Side-chain substitutions in a nanobody against a PapC-like C-terminal domain

The target was a PapC-like C-terminal domain-containing protein from Acetobacteraceae, with this sequence: MAATPLAFAQDRRPHPFMLMNLGPEAVVGVELSPAGEQRYGPSLIGRIELPAGSALHLTPPARFDCIADLRVRFADGRVEEHAREDLCQAQRVLRVPSAPR

The starting design was a nanobody (VHH): DVQLVESGGGLVQPGGSLRLSCAASGRTISDDVMGWFRQAPGKAREFVVAIAPGVTLLDAVSLEGRFTISRDNAKNTVYLQINSLRPEDTAVYYCASRSSRSTRRSFSEGAVDYWGQGTLVTVSS

Predicted starting complex, target first:
């Protein structure tokens, strides 16, 4: 058993979430930063891209902060940021791009 | 020599379920992108679902959670669970892999390194 003192008393840990790509461009990167810190890590989808019209189940790092900034990068170079996402809320669905034209 | 061998196809009634298996040999698949494609009669082969370490890729519009991929690294095998089967799911289902050493990021037909022979799923109308 890991020596994480909160694992039994609190159920606040990141959960897998679904990312739906509703736009025309593939998603080529999904990165996390602790909220407000502008310290984005490696892409959660590093070896695969998410094509238009498809969805992806992503598992955040197990000990990542619950409140995080999420960055979605598209094949055409666009970047979409989602500030203060609650990674510890179960069964989240994030639909991108968030502001279709 | 790498082989992907599918099994578990067959005839089912609408609303039924099937679990397809893809046993890999000649290569350890734990770090590969593994997935399933299908080809319905008279149609092009289309992507269904894929799995990579920490990631599952789904076709959200057409599949709506009816298709679940899983991987058993100890058995070097991937599975496709298909629930709530519909007549339009009738197709030959192919296991596919892209090597962990590939520089490709897509999991399209052209990015696949190895194909299985396919297993037929028939959903009676």
């Amino acid at each position: 058993m890991a020596a994480t003192p909160l694992a039994f008393a609190q159920d606040r840990r990141p959960h897998p979430f679904m990312l739906m790509n509703l736009g025309p461009e593939a998603v080529v990167g999904v990165e996390l930063s602790p909220a407000g810190e502008q310290r984005y890590g490696p892409s959660l989808i590093g070896r695969i891209e998410l094509p238009a019209g498809s969805a992806l189940h992503l598992t955040p790092p197990a000990r990542f902060d619950c409140i995080a900034d999420l960055r979605v990068r598209f094949a055409d170079g666009r970047v979409e940021e989602h500030a203060r996402e609650d990674l510890c809320q179960a069964q989240r669905v994030l639909r991108v791009p968030s502001a279709p034209r | 020599d790498v082989q992907l061998v599918e099994s578990g196809g067959g005839l089912v009634q609408p609303g039924g379920s099937l679990r397809l298996s893809c046993a890999a040999s000649g290569r350890t698949i734990s770090d590969d992108v593994m997935g399933w494609f299908r080809q319905a009669p008279g149609k092009a082969r289309e992507f269904v679902v894929a799995i990579a370490p920490g990631v599952t890729l789904l076709d959200a519009v057409s599949l709506e959670g009816r298709f679940t991929i899983s991987r058993d690294n100890a058995k070097n095998t991937v599975y496709l669970q298909i629930n709530s089967l519909r007549p339009e799911d009738t197709a030959v289902y192919y296991c596919a892999s892209r090597s962990s050493r590939s520089t490709r990021r897509s999991f399209s037909e052209g990015a696949v390194d190895y194909w299985g022979q396919g297993t037929l799923v028939t959903v009676s109308s």

The site comprised a target strand from Gly53 to Leu58, the loop from Leu44 to Pro51 before it, and nearby Met18, Val28 and Thr59. Residues are numbered sequentially along each chain, not by an antibody scheme. All structures and binding changes here were computed, and none was measured.

In the starting design, the binder's CDR2 lay along the target strand, Thr56 pairing backbone to backbone with target His57 and Leu58 with target Ala55. Binder Val33, Val55 and Leu57 covered a hydrophobic patch that included target Ile45 and Ile48. From CDR3, Arg98 and Arg105 hydrogen-bonded to the backbone of the target loop. Each step altered the template, meaning the best design up to that point.

Step 1 was Leu58Ser in CDR2, and the predicted result was a loss of binding. The binder's leucine had rested against target Ala55 while pairing with its backbone, and the variant could not be placed reliably. Serine can make the same backbone bond, so the missing nonpolar bulk was a likely cause. The starting design remained the template.

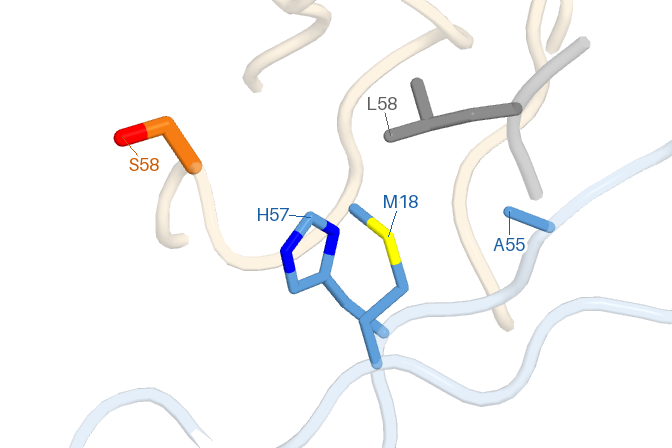
Leu58Ser laid onto the earlier design's pose near target Met18, Ala55 and His57, with the old side chain gray, the new one orange and the target's residues blue. Each close-up shows one of several predicted models, with close polar atoms joined by dashes; the description keeps to bonds found in a majority of the models.

Following Thr103Ser + Ser106Thr in CDR3, step 2, the target was predicted to be bound better than by the template. Binder Thr103 had no lasting contact, whereas the backbone of Ser103 hydrogen-bonded to target Arg47. Thr106 leaned on target Glu49 as the serine had, with an extra methyl group, and the binder's framework Leu63 now met target Met18. The loop may have settled more snugly, though neither substitution could be credited alone. The pair became part of the template.

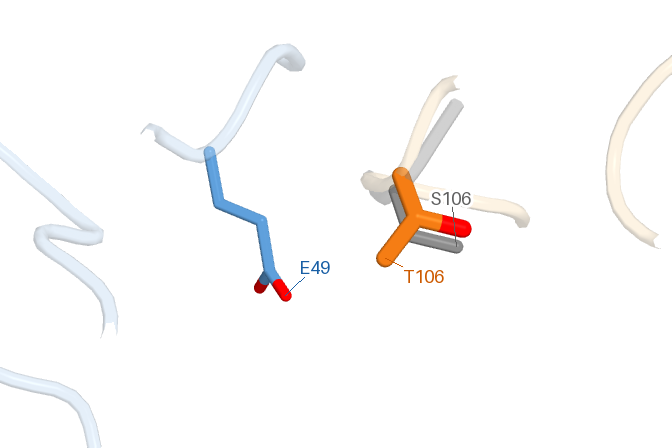
Ser106Thr beside target Glu49.

By the model's reckoning, the Val33Ala + Leu58Phe variant of step 3 was a far weaker binder than the template. Val33, in CDR1, had covered target Ile48, and the variant had no dependable pose. Trimming one hydrophobic contact while enlarging the side chain over target Ala55 could have spoiled the fit at either place. The template was kept.

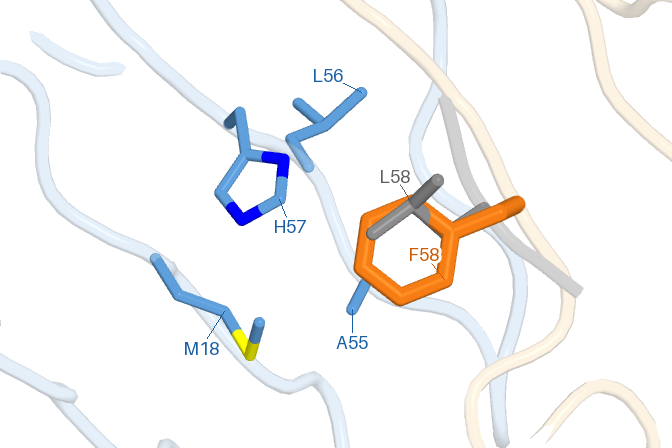
Leu58Phe with target Met18, Ala55, Leu56 and His57.

Step 4 gave the binder Thr56Ile + Gly110Ser, and the modelled result was a large improvement in binding. The contacts did not explain it: Ile56 kept the threonine's backbone pairing with target His57, and CDR3 position 110 had no steady contact before or after. Isoleucine suits an extended strand and serine is less flexible than glycine, so either might have steadied the binder. Both were carried forward.

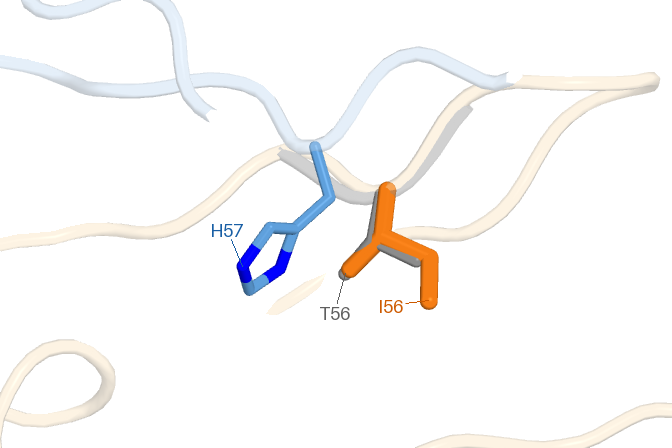
Thr56Ile beside target His57.

After Ser103Trp + Arg105Lys in step 5, predicted binding was far worse than the template's. Binder Ser103 by then only grazed target Arg47. Arg105 had hydrogen-bonded to the backbone of target Val28 and Gly46, paired with the Glu49 backbone and lain against Arg47 and Glu49, despite sharing Arg47's charge. No trustworthy pose emerged. Lysine keeps the charge but lacks arginine's broad, flat set of hydrogen-bond donors, and tryptophan may also have crowded the loop. Neither was kept.

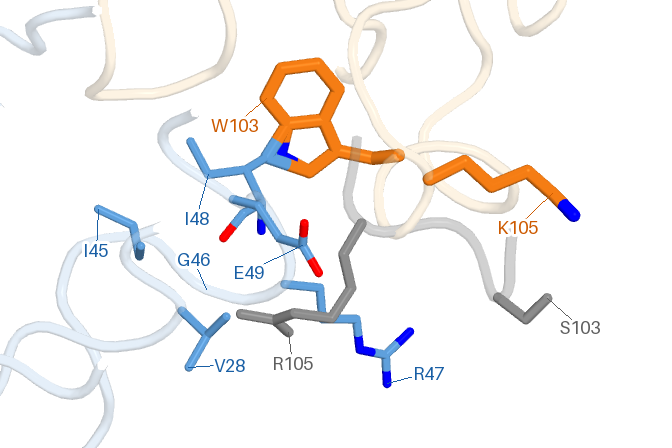
Arg105Lys and Ser103Trp with target Val28 and the stretch from Ile45 to Glu49.

The model judged step 6, Ile56Thr + Arg101Tyr, a much weaker binder than the template. Little changed in the contacts, since Thr56 still paired with target His57 and Tyr101 brushed target Arg47 as lightly as the arginine had. Together with step 4, this suggested that isoleucine was preferred at binder position 56, although the tyrosine could have caused the loss. Ile56 and Arg101 stayed.

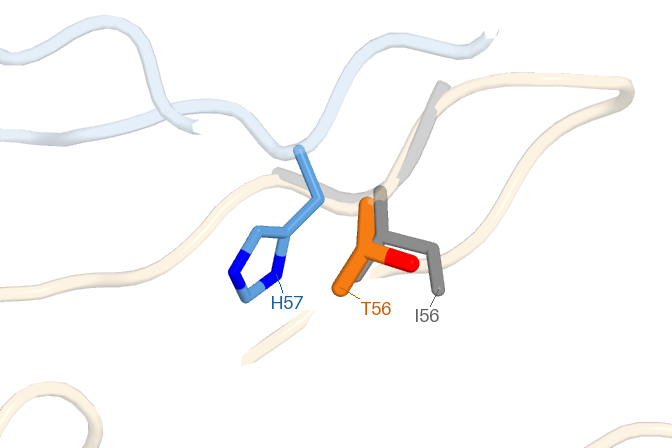
Ile56Thr beside target His57.

With Arg101Gln + Arg105Ile in step 7, the expected result was a large loss of binding. The variant found no convincing position on the target. Binder Arg101 had been marginal to the interface, so suspicion fell mainly on Ile105, whose short, nonpolar side chain cannot hydrogen-bond to the backbone of target Val28 and Gly46. The template was unchanged.

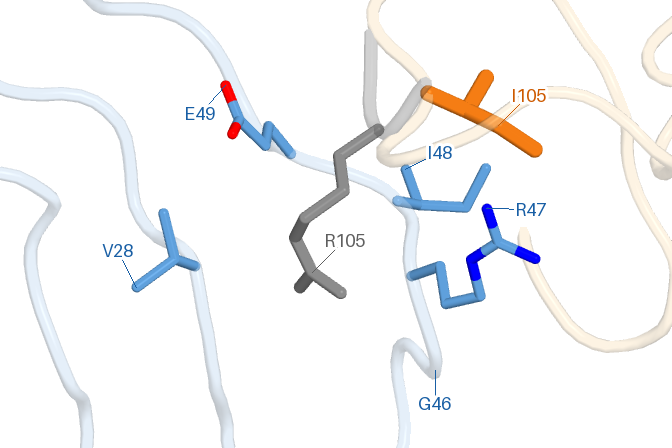
Arg105Ile with target Val28, Gly46, Arg47, Ile48 and Glu49.

Following Leu58Glu + Arg105Asn in step 8, the target was predicted to be bound far less well. Binder Leu58 in this template lay against both Ala55 and His57 of the target, and the variant's pose was uncertain. Glutamate would put a charge into that packing, while asparagine, though polar, was probably too short to replace arginine. Both were dropped.

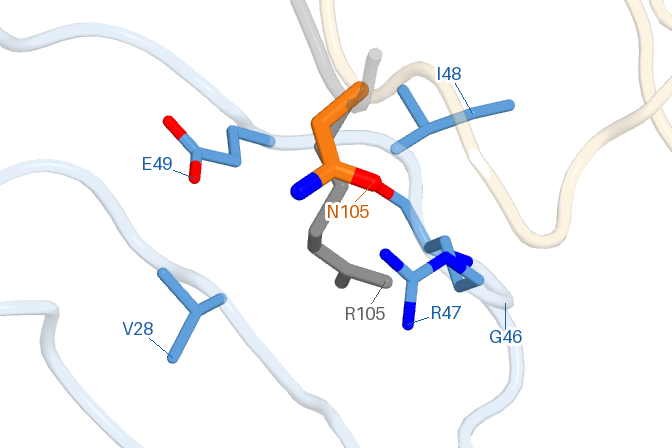
Arg105Asn with target Val28, Gly46, Arg47, Ile48 and Glu49.

By the model's account, Leu57Phe + Leu58His in step 9 made a far weaker binder. Binder Leu57 had nestled against target Ile48 and Leu56, and the variant could not be docked with any certainty. Rigid rings in place of neighbouring leucines may have kept CDR2 from lying close along the target strand. The leucines were retained.

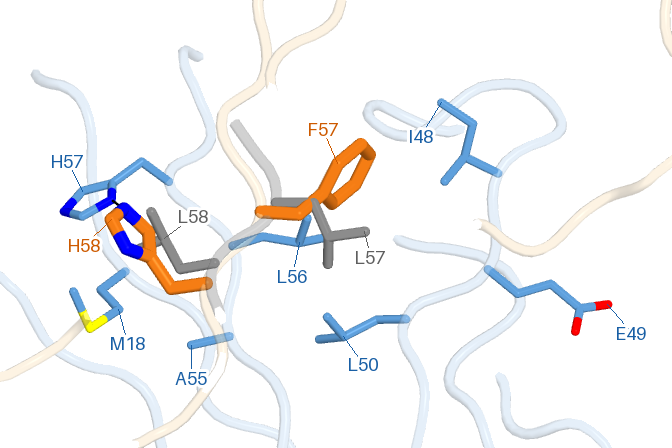
Leu57Phe and Leu58His with target Met18, Ile48 to Leu50 and Ala55 to His57.

Step 10 introduced Pro53Lys in CDR2, with a predicted loss of binding. The proline had only skimmed target Leu44, and the lysine found no stable partner. Binder Val33 also lost its contact with target Ile48, which suggested that proline mattered by shaping the binder around the hydrophobic patch. Pro53 stayed in the template.

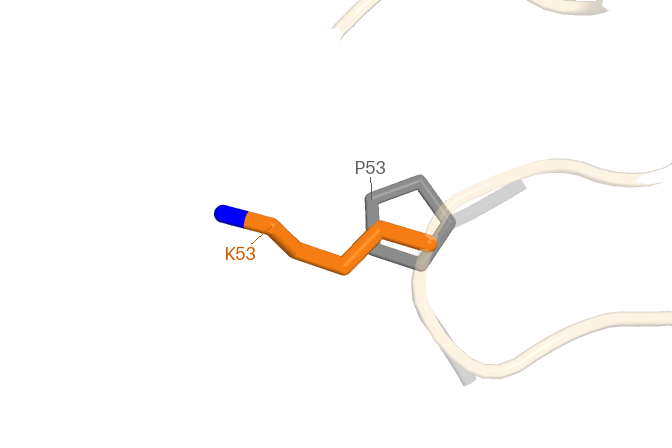
Pro53Lys, with no target residue close enough to be drawn.

After Ser102Tyr + Arg105Met in step 11, modelled binding was far worse than the template's. Tyr102 preserved the serine's backbone hydrogen bond to target Arg47. Met105 lay against target Arg47 and Ile48 and paired with the Arg47 backbone, but the bonds to Val28, Gly46 and Glu49 were gone. Binder Arg104 gained contact with target Glu49, while Leu57 left target Ile48 and Arg98 lost its bond to the Arg47 backbone. New packing apparently did not make up for the lost polar anchoring, and the variant was set aside.

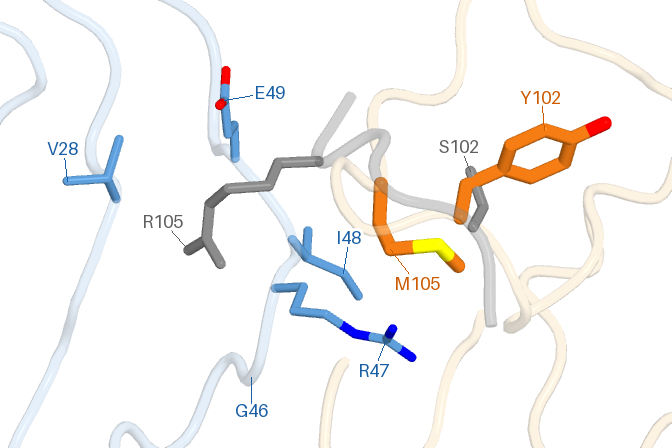
Arg105Met and Ser102Tyr with target Val28 and the stretch from Gly46 to Glu49.

The model rated step 12, Leu58Pro + Ser100Ala, far below the template as a binder. It offered no reliable pose. Binder Ser100 had bonded to target Arg47 through its backbone, which alanine could also do. Proline was the likelier problem, because it lacks the backbone NH used in strand pairing and would fit poorly opposite target Ala55. Neither was carried forward.

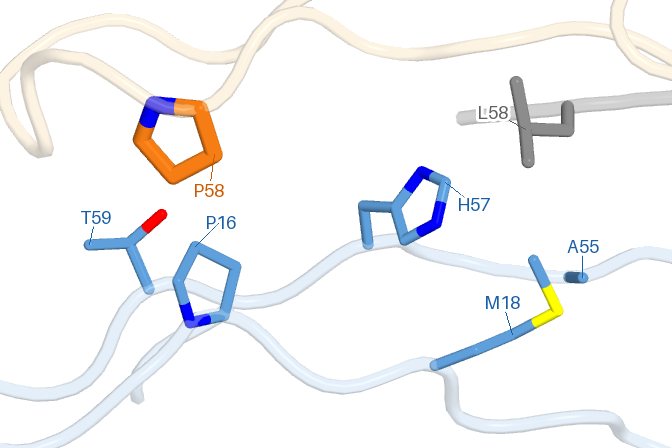
Leu58Pro laid onto the earlier design's pose near target Pro16, Met18, Ala55, His57 and Thr59.

With Gly54Leu + Arg98Val in step 13, the computed result was a large loss of binding. Binder Gly54 had paired with the backbone of target Thr59, and Arg98 had bonded to the Arg47 backbone despite the like charge nearby. The variant's placement was unresolved. Valine removed that repulsion but also the hydrogen-bonding side chain, and leucine may have strained a backbone shape suited to glycine. The template stood.

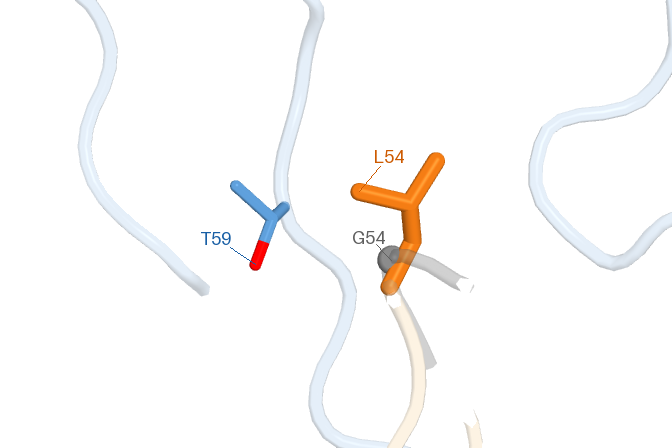
Gly54Leu beside target Thr59.

Following Ser100Tyr + Arg105Gln in step 14, the target was expected to be bound much more weakly. No credible pose was found. Glutamine can donate hydrogen bonds but is shorter than arginine and uncharged, so it may not have held target Val28 and Gly46. Tyrosine could also have disturbed the binder's close approach to target Arg47. Both were discarded.

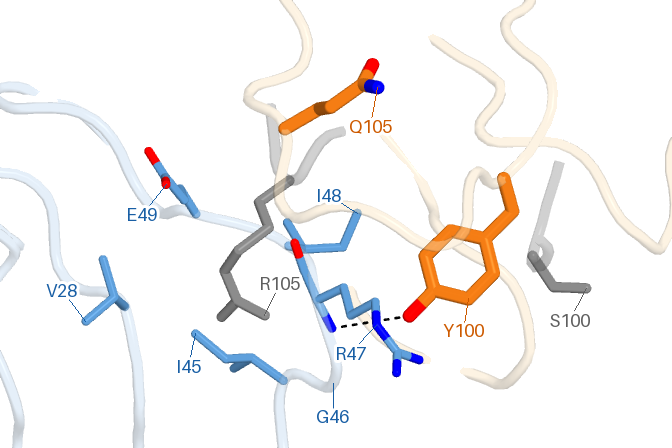
Arg105Gln and Ser100Tyr with target Val28 and the stretch from Ile45 to Glu49.

By the model's reckoning, the Ser108Asn variant of step 15 was a stronger binder than the template. Neither residue at this CDR3 position touched the target consistently, so the contacts left the gain unexplained. An effect on the loop's own shape was possible. Asn108 joined the template.

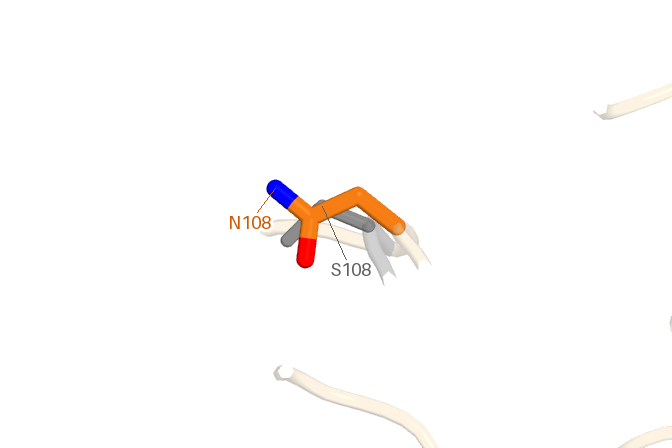
Ser108Asn, with no target residue near enough to be drawn.

Step 16 applied Gly54Gln + Arg105Phe, and the predicted result was a large loss of binding. Gln54 still paired with target Thr59. Phe105 lay on target Arg47 and Ile48 and paired with the backbone of Arg47 and Glu49, but the bonds to Val28 and Gly46 disappeared. Binder Leu63 gained contact with target Ala55, and Arg104 with target Val28 and Glu49, while binder Asp59, Arg98 and Thr106 let go of target Ser54, Arg47 and Glu49, respectively. As with methionine, nonpolar packing seemed a poor exchange for hydrogen bonds, though Gln54 may have contributed. The template was kept.

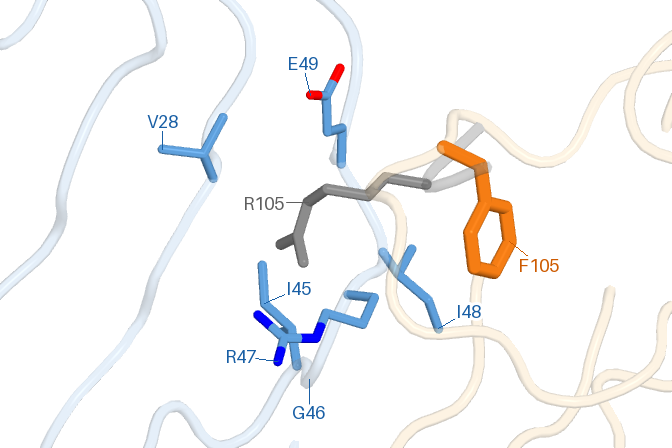
Arg105Phe with target Val28 and the stretch from Ile45 to Glu49.

After Ile56Ser + Leu58Pro in step 17, predicted binding was far worse than the template's. The replaced residues had paired with target His57 and Ala55, and the variant had no well-defined pose. Serine favors a strand less than isoleucine does and proline interrupts one, so the pairing probably came apart. Both were rejected.

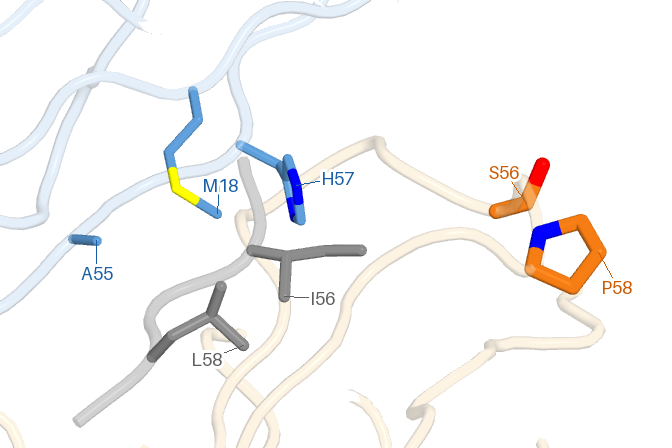
Leu58Pro and Ile56Ser laid onto the earlier design's pose near target Met18, Ala55 and His57.

The model made step 18, Gly54His + Leu58Phe, a far weaker binder than the template. The backbone pairings with target Thr59 and Ala55 survived, and Phe58 spread over target Met18, Ala55, Leu56 and His57. Binder Asp59, however, lost its hydrogen bond to target Ser54. The added bulk may have shifted CDR2, and the variant was not adopted.

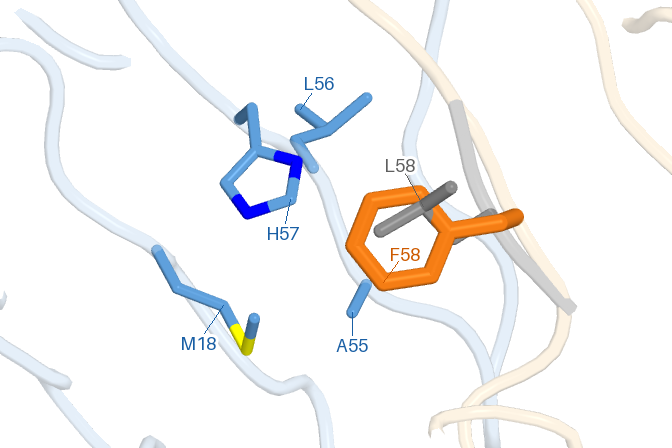
Leu58Phe with target Met18, Ala55, Leu56 and His57.

With Leu58Phe alone in step 19, the modelled result was a loss of binding. The ring touched target Met18 and His57 and the backbone pairing held, but packing on target Ala55 passed to binder Leu63. The bond from binder Asp59 to target Ser54 was again lost, suggesting that the ring displaced its neighbour. The milder loss than in step 18 implied that His54 had carried a cost of its own. Leu58 was retained.

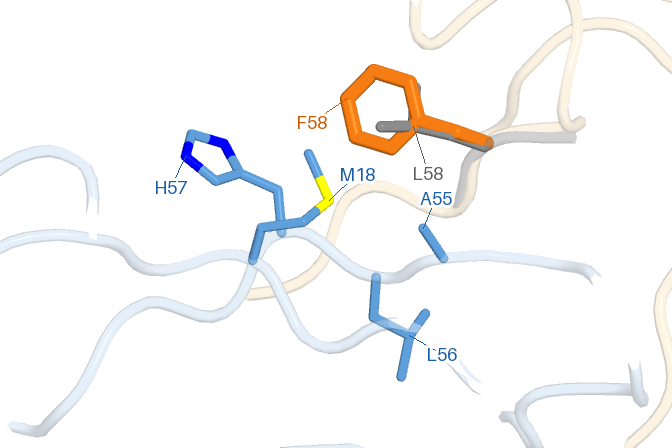
Leu58Phe among target Met18, Ala55, Leu56 and His57.

The best design was the template from step 15, carrying Thr56Ile + Thr103Ser + Ser106Thr + Ser108Asn + Gly110Ser. Its interface was modelled with confidence, and it was predicted to bind far better than the start. Its sequence was: DVQLVESGGGLVQPGGSLRLSCAASGRTISDDVMGWFRQAPGKAREFVVAIAPGVILLDAVSLEGRFTISRDNAKNTVYLQINSLRPEDTAVYYCASRSSRSSRRTFNESAVDYWGQGTLVTVSS

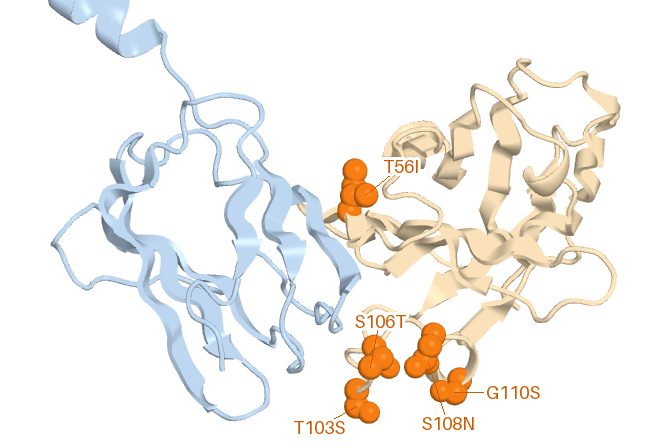
The whole final complex, with the target pale blue, the binder pale orange and the side chains that differ from the start as orange spheres.

Along the target strand, the predictions favored backbone pairing from binder Gly54, Ile56 and Leu58 to target Thr59, His57 and Ala55, with binder Asp59 bonded to target Ser54. Position 58 called for a medium aliphatic side chain: serine and phenylalanine each lowered predicted binding alone, and variants with glutamate, histidine or proline fared badly. Proline at 53 and glycine at 54 looked worth keeping. Nonpolar binder Val33, Val55 and Leu57 covered the patch formed by target Ile45, Ile48, Leu56 and Leu58, and binder Leu63 covered target Met18.

At the target loop, the predictions favored hydrogen bonds to exposed backbone, from binder Arg105 to target Val28, Gly46 and Glu49 and from Arg98 to target Arg47, even beside that positive charge. Every variant lacking either arginine fared far worse, although each carried a second substitution. Binder Ser100 and Ser102 bonded to target Arg47 through their backbones, and Thr106 rested on target Glu49. The predicted gains came from modest substitutions that preserved these anchors, while the things to avoid were added aromatic bulk, interruptions of the CDR2 strand and the trading of arginine's hydrogen bonds for nonpolar contact.